# Mutating an antibody against a RelE/ParE family toxin

The target is a RelE/ParE family toxin, or possibly one domain of it, from a type II toxin-antitoxin system in an unclassified Flavobacterium.

Target sequence: MIADKVAETIFNSTEILKTQPEIFKLDTQKVNNDGSFRIYYVYDYSISYRITDNSIQILRVRHNARKSKKLPWKT

The site considered here takes in a helical stretch from T9 to T19, loops at Q20 to L26 and N33 to S36, and a strand from R38 to V42, with Y43 just beyond. The binder is an antibody Fv, with a heavy and a light variable domain.

Starting design: VH: EVQLQQSGGELAKPGASVKMSCKSSGYTSTYETMHWAKQAAGAGLEWIGYINPQTGRTAYNAAFKGKATLAADKSSSTAYMAAAALTSEDSAVYYCARLSDDGGLYWGQGTTLTVSS VL: DVLMTQAPLTLPVSLGDQASISCRSSQASKNPVLRQLIEWYLQKPGQSPALLIYKVSNRASGVPDRFSGSGSGTDFTLKISRVEAEDLGVYYCFQLMQSPNTFGGGTKLEIK

Structure prediction before any mutation:
């Protein structure tokens, strides 16, 4: 139930990207970002996306569960 | 800290064209989205659109399509707004405003355009 | 288009008073994140707009804590707990939840 509502919210949040794909900030973690890699947040999820000539690509949806895990950083 | 320096005021005749500029200083801010807005005398603010200065990609308020053209020169960290076929209704202060890392807009000082015969 | 309606149009106050400015959107996004893309700006006389509040309630850097924002759905409020002379000017709300982005009509805060 909660997961279904979160999934629906994430899907619906992409509607603004059809008209204003650059409304959200640059993804500063992306090396060699040409202005096309952007990131925003829905609840505790981060949504990373890429703007191409013909599409908006949702690259990653990641839960930010900071207090439940400590993973080593890797590139 | 980011600073936005807009070009000087313009006096134009009806039917002419103008091009105004907005120069960014500050290394992280030169990559963020640049918005433009209009404020006619005695009126509120109107959103014109934005430009991605890295790619030249734009989004426009439909009310300003055909009137305003946004451009950017990444090498000089300068964004531009051009307006053509000017009328007295185009007289206003025009602002550039850059998207901040925190999510709001950081505004330039404005460029005053006066269109009179 | 989303219409942003501000009230009051003019708000006369004495220094030290509490002030409250409302902003109402004509529609709400179904998305909770997009509904929170509401900002407040102050335009002091002769100056450009300056950011006060982003995402409904977050104060921008350097903004005094006497400014607070709140709201949800279609109803948003900016409060000033103790008005100072430097707070005078025109306040605008701004929505980024739907294109075209739109400003409220403004609320002029002035001394009685």
């Amino acid at each position: 139930m909660i997961a279904d509502k979160v999934a629906e919210t994430i899907f619906n949040s992409t509607e603004i990207l059809k008209t204003q794909p650059e409304i959200f900030k640059l993804d500063t973690q992306k090396v060699n970002n040409d202005g096309s890699f952007r990131i925003y947040y829905v609840y505790d999820y981060s949504i990373s996306y890429r703007i191409t000539d013909n599409s908006i690509q949702i690259l990653r949806v990641r839960h930010n569960a900071r207090k439940s895990k400590k993973l080593p950083w890797k590139t | 800290e980011v600073q936005l320096q807009q070009s000087g005021g313009e006096l134009a005749k009806p039917g002419a064209s103008v091009k105004m500029s907005c120069k960014s200083s500050g290394y992280t801010s030169t990559y963020e989205t640049m918005h433009w807005a209009k404020q006619a005398a005695g009126a509120g603010l109107e959103w014109i659109g934005y430009i991605n200065p890295q790619t030249g990609r734009t989004a426009y308020n439909a009310a300003f399509k055909g009137k305003a053209t946004l451009a950017a020169d990444k090498s000089s960290s300068t964004a531009y707004m051009a307006a053509a076929a000017l009328t007295s209704e185009d007289s206003a202060v025009y602002y550039c405003a850059r998207l901040s890392d925190d999510g709001g807009l950081y505004w330039g000082q404005g460029t005053t355009l006066t269109v009179s015969s | 288009d989303v219409l942003m309606t501000q009230a009051p149009l003019t708000l006369p106050v004495s220094l030290g008073d509490q002030a409250s400015i409302s902003c109402r959107s004509s529609q709400a996004s179904k998305n909770p994140v997009l509904r929170q893309l509401i900002e407040w700006y102050l335009q002091k006389p002769g100056q450009s707009p300056a950011l006060l509040i982003y995402k409904v309630s977050n104060r921008a850097s350097g903004v005094p804590d006497r400014f607070s924002g709140s709201g949800s759905g279609t109803d948003f409020t900016l409060k000033i707990s103790r008005v100072e002379a430097e707070d005078l000017g025109v306040y605008y709300c701004f929505q980024l939840m739907q294109s075209p982005n739109t400003f409220g009509g403004g609320t002029k805060l002035e001394i009685k």

Numbering runs sequentially along each chain. Each mutant is compared with the parent sequence, meaning the best design so far. All structures and effects on binding are computed, and none is measured.

## 1. Heavy D101N and light L34F

Q: Heavy D101N with light L34F: good idea or bad idea for binding?

A: Neither, really. Predicted binding holds steady, and the starting design remains the parent sequence. The mutations remove a negative charge from CDR-H3 and put an aromatic ring in CDR-L1. Neither design can be placed reliably on the target, so there are no contacts to compare.

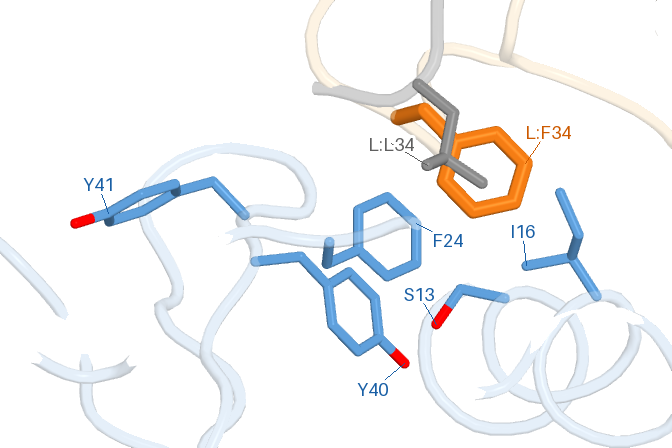
Light L34F near target S13, I16, F24 and Y40, with the old binder laid onto the new pose, the old side chain gray, the new one orange and target residues blue. Here and below, any dashes link polar atoms that lie close in one sampled model; the text goes by what most predictions agree on, which may be fewer bonds.

## 2. Heavy R57M and light S99R

Q: Does heavy R57M with light S99R hurt binding?

A: Yes, it is predicted to hurt, and the pair is discarded. CDR-H2 gives up a positive charge while CDR-L3 gains one. With the pose still uncertain, contacts cannot explain the decline.

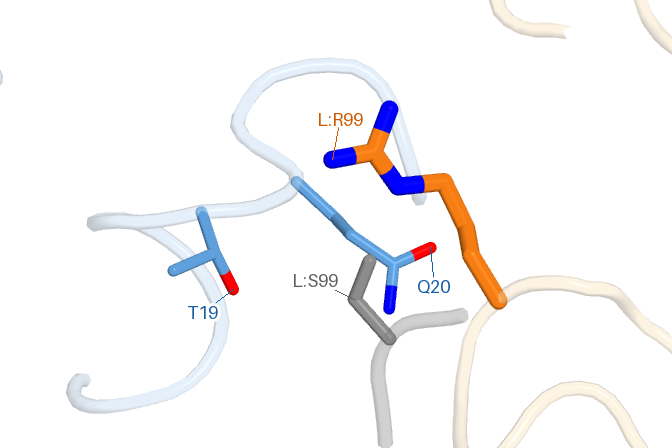
Light S99R beside target T19 and Q20.

## 3. Heavy Y31V/R57Q and light P32Y/S99F

Q: Should heavy Y31V/R57Q with light P32Y/S99F be avoided?

A: Yes, predicted binding drops, so the parent sequence stays. CDR-H1 loses a ring, CDR-H2 loses a charge, and CDR-L1 and CDR-L3 each gain an aromatic side chain. No dependable pose emerges to show which change matters.

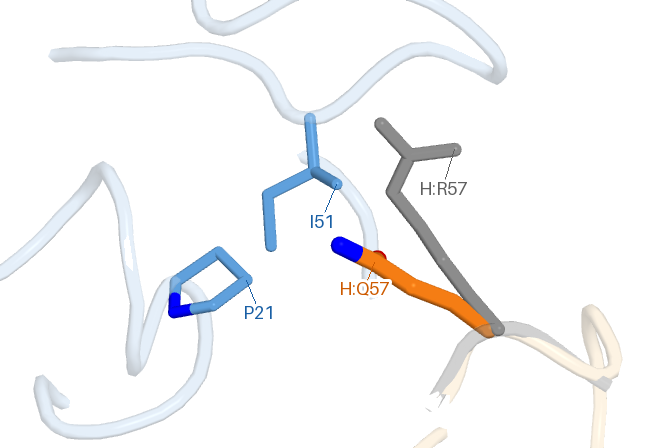
Heavy R57Q near target P21 and I51, with the old binder laid onto the new pose.

## 4. Heavy Y50F/N52I and light L96S/N101M

Q: I'm tempted to drop heavy Y50F/N52I with light L96S/N101M from the panel. Would that mean missing a better binder?

A: No, drop it; computed binding declines. Three mutations strip hydrogen-bonding groups from CDR-H2 and CDR-L3, while light L96S removes a hydrophobic side chain. The binder's placement remains unresolved, and so does the cause.

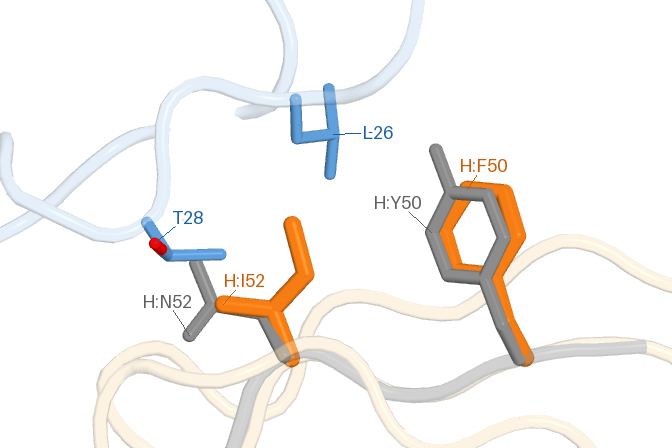
Heavy Y50F/N52I near target L26 and T28, with the old binder superimposed on the new pose.

## 5. Light S29N/S99L

Q: Is the light S29N/S99L mutant a stronger binder than the parent sequence?

A: Yes, it is predicted to be stronger, and it becomes the parent sequence. A credible pose now appears, with light L99 in CDR-L3 resting against target T19 and Q20. Leucine offers more nonpolar surface than serine to cover the threonine's methyl group and the glutamine's carbon chain. Light N29 in CDR-L1 makes no lasting contact, so leucine is the likelier contributor, though the two are not tested apart.

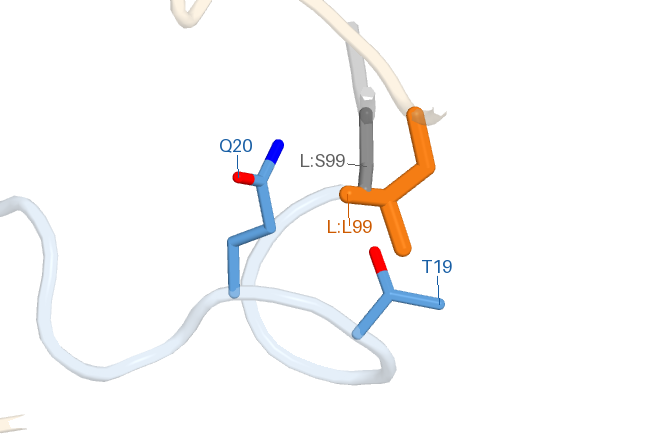
Light S99L beside target T19 and Q20.

## 6. Heavy Y31T/Q54N/D102E and light L34I

Q: Does heavy Y31T/Q54N/D102E with light L34I disrupt association with the target?

A: No, association is predicted to improve, and all four mutations carry forward. In CDR-H1, the smaller heavy T31 keeps the tyrosine's contact with target G35 but gives up S36 and I51. Heavy position 54 in CDR-H2 goes from grazing target D53 to grazing D34, and heavy E102 in CDR-H3 just reaches target K25. Light I34 adds target S13 to the leucine's contact with I16.

Elsewhere, heavy D101 gains a hydrogen bond to the target L26 backbone, while heavy T30 loses one to the D34 backbone. Light L96 takes over from heavy L99 against target I23. The gain may reflect this overall reseating.

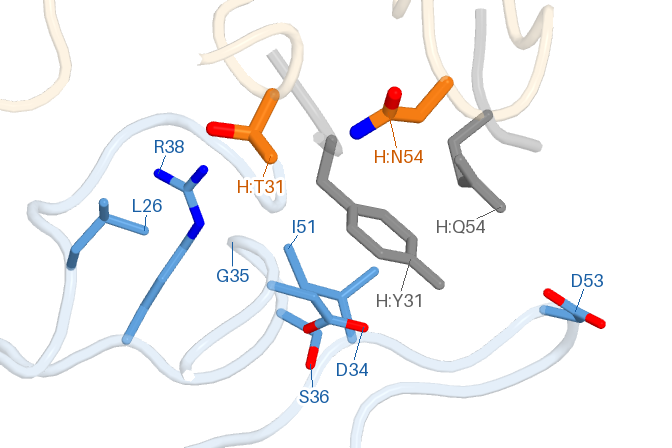
Heavy Y31T/Q54N near target D34, G35, S36, R38, I51 and D53.

## 7. Heavy R57D/E102K

Q: Is heavy R57D/E102K a good idea or a bad idea for binding?

A: A bad idea; predicted binding plunges, and neither charge reversal is kept. In the parent sequence, heavy R57 forms a salt bridge with target E22, lies against P21 and hydrogen-bonds to the T19 backbone. Aspartate would face E22 with a like charge, as would heavy K102 near target K25. Repulsion is a plausible cause, but the mutant has no reliable pose to confirm it.

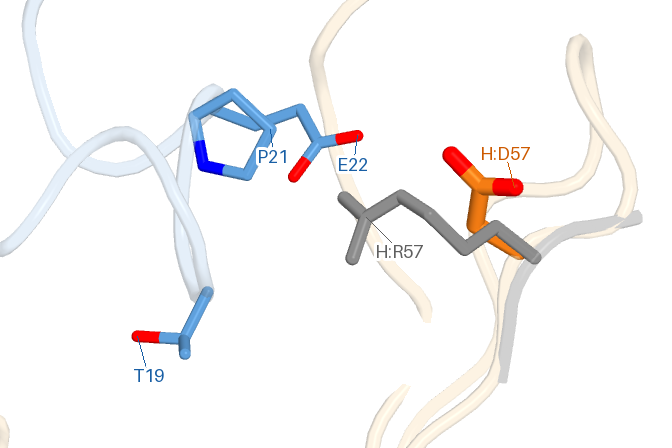
Heavy R57D near target T19, P21 and E22, with the mutant laid onto the earlier design's pose.

## 8. Heavy Y50H/N54A

Q: Does heavy Y50H/N54A hurt binding?

A: Yes, modelled binding weakens, and the parent sequence stands. Heavy Y50 in CDR-H2 hydrogen-bonds to the target T19 backbone, whereas the shorter histidine only brushes E22. Heavy A54 stays marginal, near target D34 and G35. Heavy E32 gains contacts with target L26 and a salt bridge to R38, but heavy D101 loosens its hold on K25 and L26, and light V33 leaves F24. These losses appear to outweigh the gains.

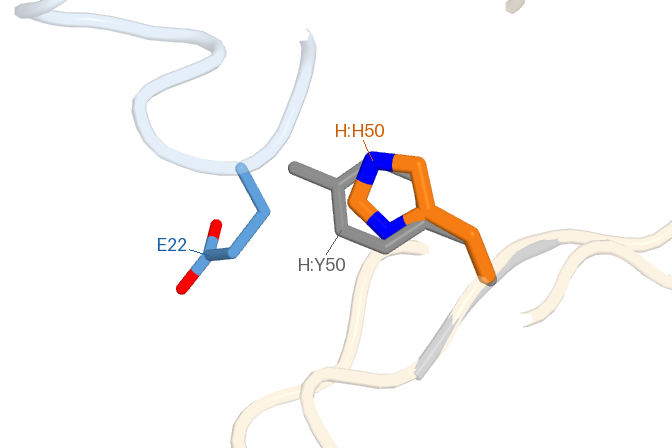
Heavy Y50H beside target E22, with the old binder laid onto the new pose.

## 9. Heavy M34I and light R35Q

Q: Should heavy M34I with light R35Q be avoided?

A: No, it boosts predicted binding, and this mutant is the new parent sequence. Neither position, in CDR-H1 and CDR-L1 respectively, holds a steady contact before or after. Nearby, however, the backbone of heavy T31 gains a hydrogen bond to target R38. The benefit may be indirect, through loop shape or the removal of a positive charge.

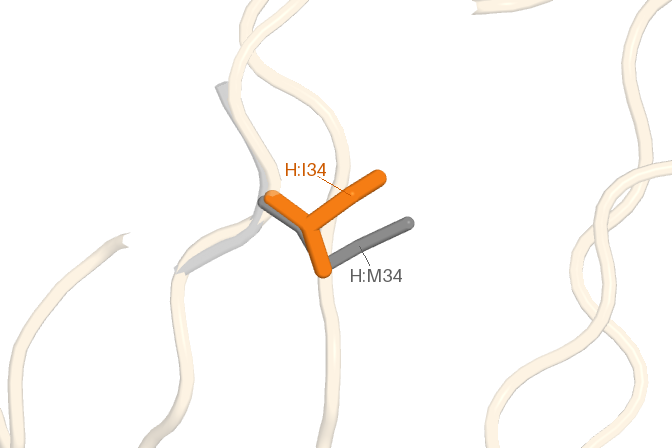
Heavy M34I, with no target residue close enough to be drawn.

## 10. Light V33Y/L99Q

Q: If I drop light V33Y/L99Q from the panel, do I miss a better binder?

A: No, drop it; predicted binding falls sharply. Light V33 in CDR-L1 nestles against target F24 and V42, a hydrophobic patch suited to a small branched side chain. Tyrosine, perhaps too large for that spot, contacts target T9 and Y43 instead, and light P32 loses Y43. Light Q99 keeps target T19 and Q20 and adds a hydrogen bond to the T19 backbone, while heavy Y50 loses its own. Heavy N54 also gains a bond to the target D34 backbone, but the new bonds evidently do not compensate.

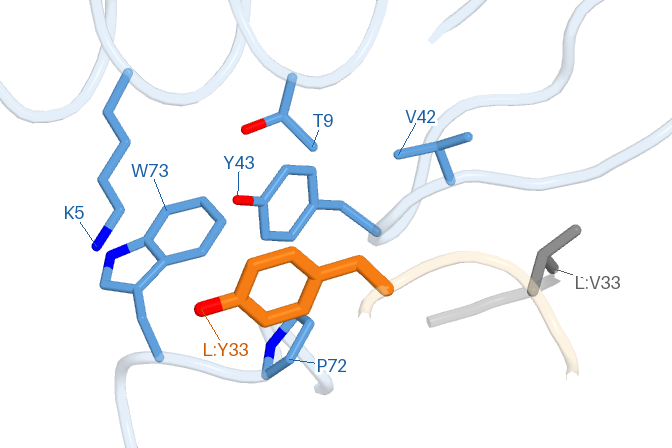
Light V33Y near target T9, V42, Y43 and W73, with the old binder laid onto the new pose.

## 11. Heavy T31Y/R57W and light V33W/I34V

Q: Is heavy T31Y/R57W with light V33W/I34V a stronger binder than the parent sequence?

A: No, it is predicted to be far weaker and is set aside. Large rings replace heavy T31 beside target L26 and G35, heavy R57 at the E22 salt bridge, and light V33 against F24 and V42. Light I34, which covers target S13 and I16, is shortened. Crowding and the lost charge could both contribute, but the mutant settles into no clear pose.

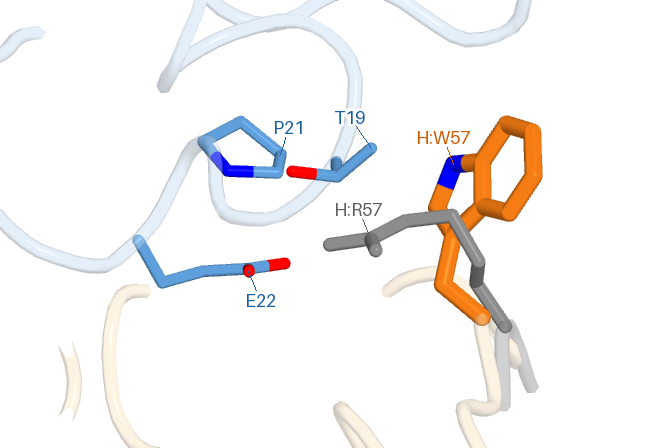
Heavy R57W near target T19, P21 and E22, with the mutant superimposed on the earlier design's pose.

## 12. Heavy D101L and light L99Y

Q: Does heavy D101L with light L99Y disrupt association?

A: Yes, severely in the prediction, so the parent sequence is retained. Heavy D101 lies against target K25 and L26 and hydrogen-bonds to the backbone of both. Leucine, whose side chain cannot hydrogen-bond, keeps only the packing on L26. Light Y99 stays on target T19 and Q20 and bonds to the T19 backbone, while heavy Y50 switches from that backbone to E22. The lost CDR-H3 bonds are a likely cost, though the tyrosine may share the blame.

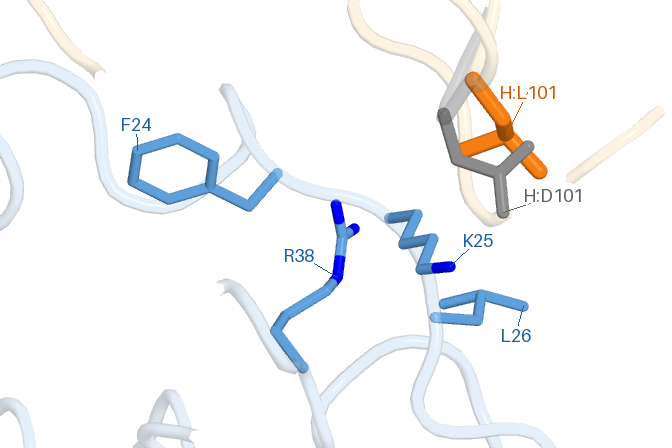
Heavy D101L beside target F24, K25, L26 and R38.

## 13. Heavy N52D/G104L and light I38L/A60F

Q: Heavy N52D/G104L with light I38L/A60F: good idea or bad idea?

A: Bad idea; computed binding drops steeply, and none is adopted. Heavy N52 in CDR-H2 hydrogen-bonds to target E22. Aspartate gains a salt bridge to target R38 but loses that bond, leaving two acids side by side. Heavy R57 also loses target P21, and heavy D101 loses its bond to the L26 backbone. The other mutations, in CDR-H3, CDR-L1 and CDR-L2, make no steady target contact but could distort the loops.

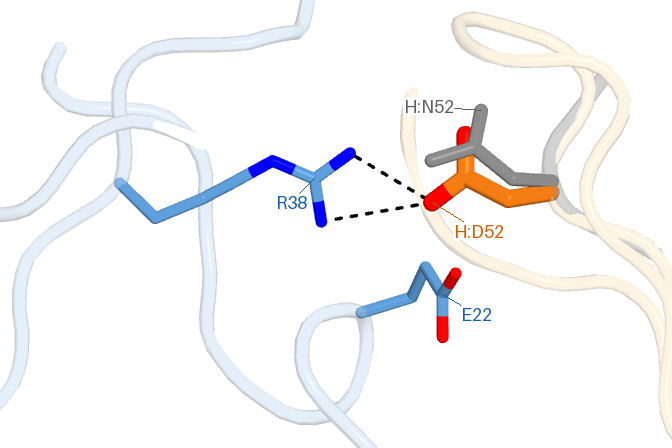
Heavy N52D near target E22 and R38, with the old binder laid onto the new pose.

## 14. Heavy N52Y/R57M/D101W and light L99H

Q: Does heavy N52Y/R57M/D101W with light L99H hurt binding?

A: Yes, predicted binding suffers badly, and the parent sequence is unchanged. The pose shifts, and both mutated CDR-H2 residues leave target E22. Heavy Y52 moves to target G35 and I51, and heavy M57 to I51 and D53 through I56. Heavy W101 only skims the target, without the aspartate's hydrogen bonds, and light H99 bonds to the target T19 backbone but loses Q20. Removing several polar anchors together probably lets the binder slide.

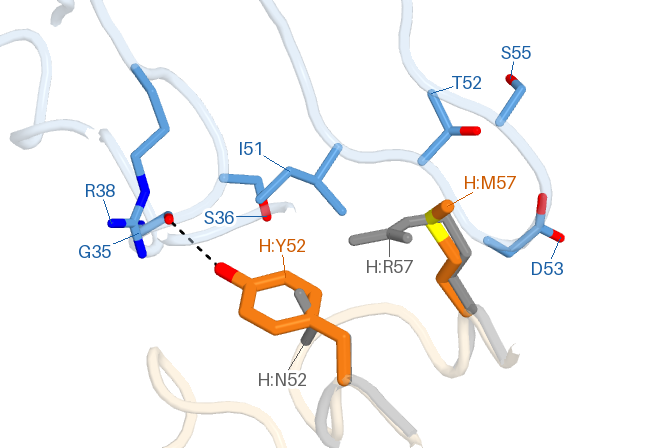
Heavy N52Y/R57M near target G35, R38, I51, D53 and S55, with the old binder laid onto the new pose.

## 15. Heavy E102D and light I34L

Q: Should heavy E102D with light I34L be avoided?

A: Yes, predicted binding drops a long way, so both reversions to starting residues are rejected. Heavy position 102 has no steady contact in either design. Light L34 keeps target S13 but trades I16 for F24 and Y40. Light P32 loses target T9 and Y43, and heavy D101 loses its bond to the L26 backbone. Isoleucine's branching may seat CDR-L1 better on the helix, though the shorter acid could also unsettle CDR-H3.

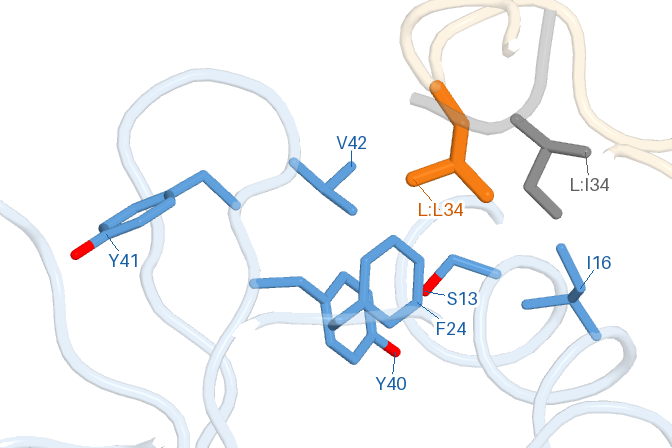
Light I34L near target S13, I16, F24 and Y40.

## 16. Heavy S29F/E32R

Q: I'm tempted to drop heavy S29F/E32R. Would that mean missing a better binder?

A: Yes, keep it; it is predicted to bind better and becomes the parent sequence. Neither original CDR-H1 residue has a steady contact. Heavy F29 still has none, and heavy R32 only grazes target L26. Elsewhere, heavy Y50 trades its bond to the target T19 backbone for packing and a hydrogen bond with E22. Heavy N54 gains a bond to the target D34 backbone, while heavy T31 leaves G35. Similar gains appear in weaker mutants, so contacts alone do not explain the improvement.

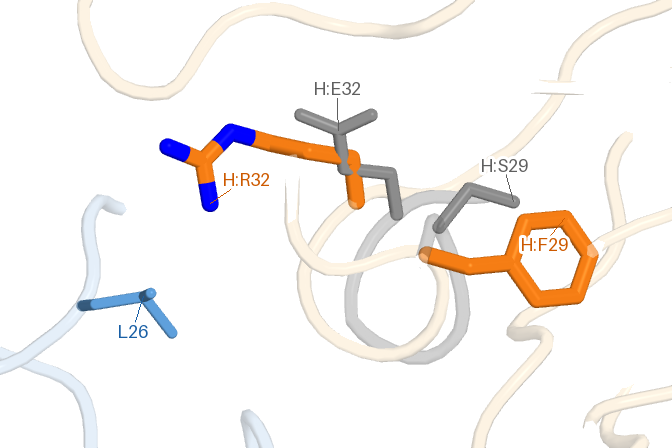
Heavy S29F/E32R near target L26.

## What this target wants from a binder

The best design is mutant 16, carrying heavy S29F/Y31T/E32R/M34I/Q54N/D102E and light S29N/L34I/R35Q/S99L. Its predicted binding is far better than the starting design's, and its modelled interface is moderately confident.

Final design: VH: EVQLQQSGGELAKPGASVKMSCKSSGYTFTTRTIHWAKQAAGAGLEWIGYINPNTGRTAYNAAFKGKATLAADKSSSTAYMAAAALTSEDSAVYYCARLSDEGGLYWGQGTTLTVSS VL: DVLMTQAPLTLPVSLGDQASISCRSSQANKNPVIQQLIEWYLQKPGQSPALLIYKVSNRASGVPDRFSGSGSGTDFTLKISRVEAEDLGVYYCFQLMQLPNTFGGGTKLEIK

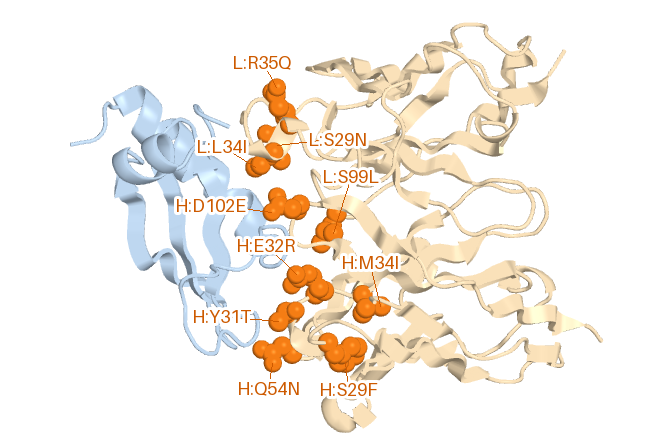
The whole final complex, with the target pale blue, the binder pale orange and side chains that differ from the start as orange spheres.

The predictions favor hydrogen-bond donors and a positive charge around target E22, supplied by heavy Y50, N52 and R57, with heavy T33 packing alongside. They also favor small polar residues along the target's loops and strand: heavy D101 at K25 and L26, heavy N54 at D34, and heavy T31, whose backbone bonds to R38.

On the light chain, they favor aliphatic side chains: V33 against target F24 and V42, I34 against S13 and I16, L37 and L96 against I23, and L99 against T19 and Q20. Light N31 and N101 add hydrogen bonds to the target T9 backbone and to Q20, respectively.

The predictions disfavor acids facing target E22, large rings at light 33, leucine in place of light I34, and hydrophobic replacements for heavy R57 or D101. Every mutant changes several residues, so these preferences are inferences from combinations.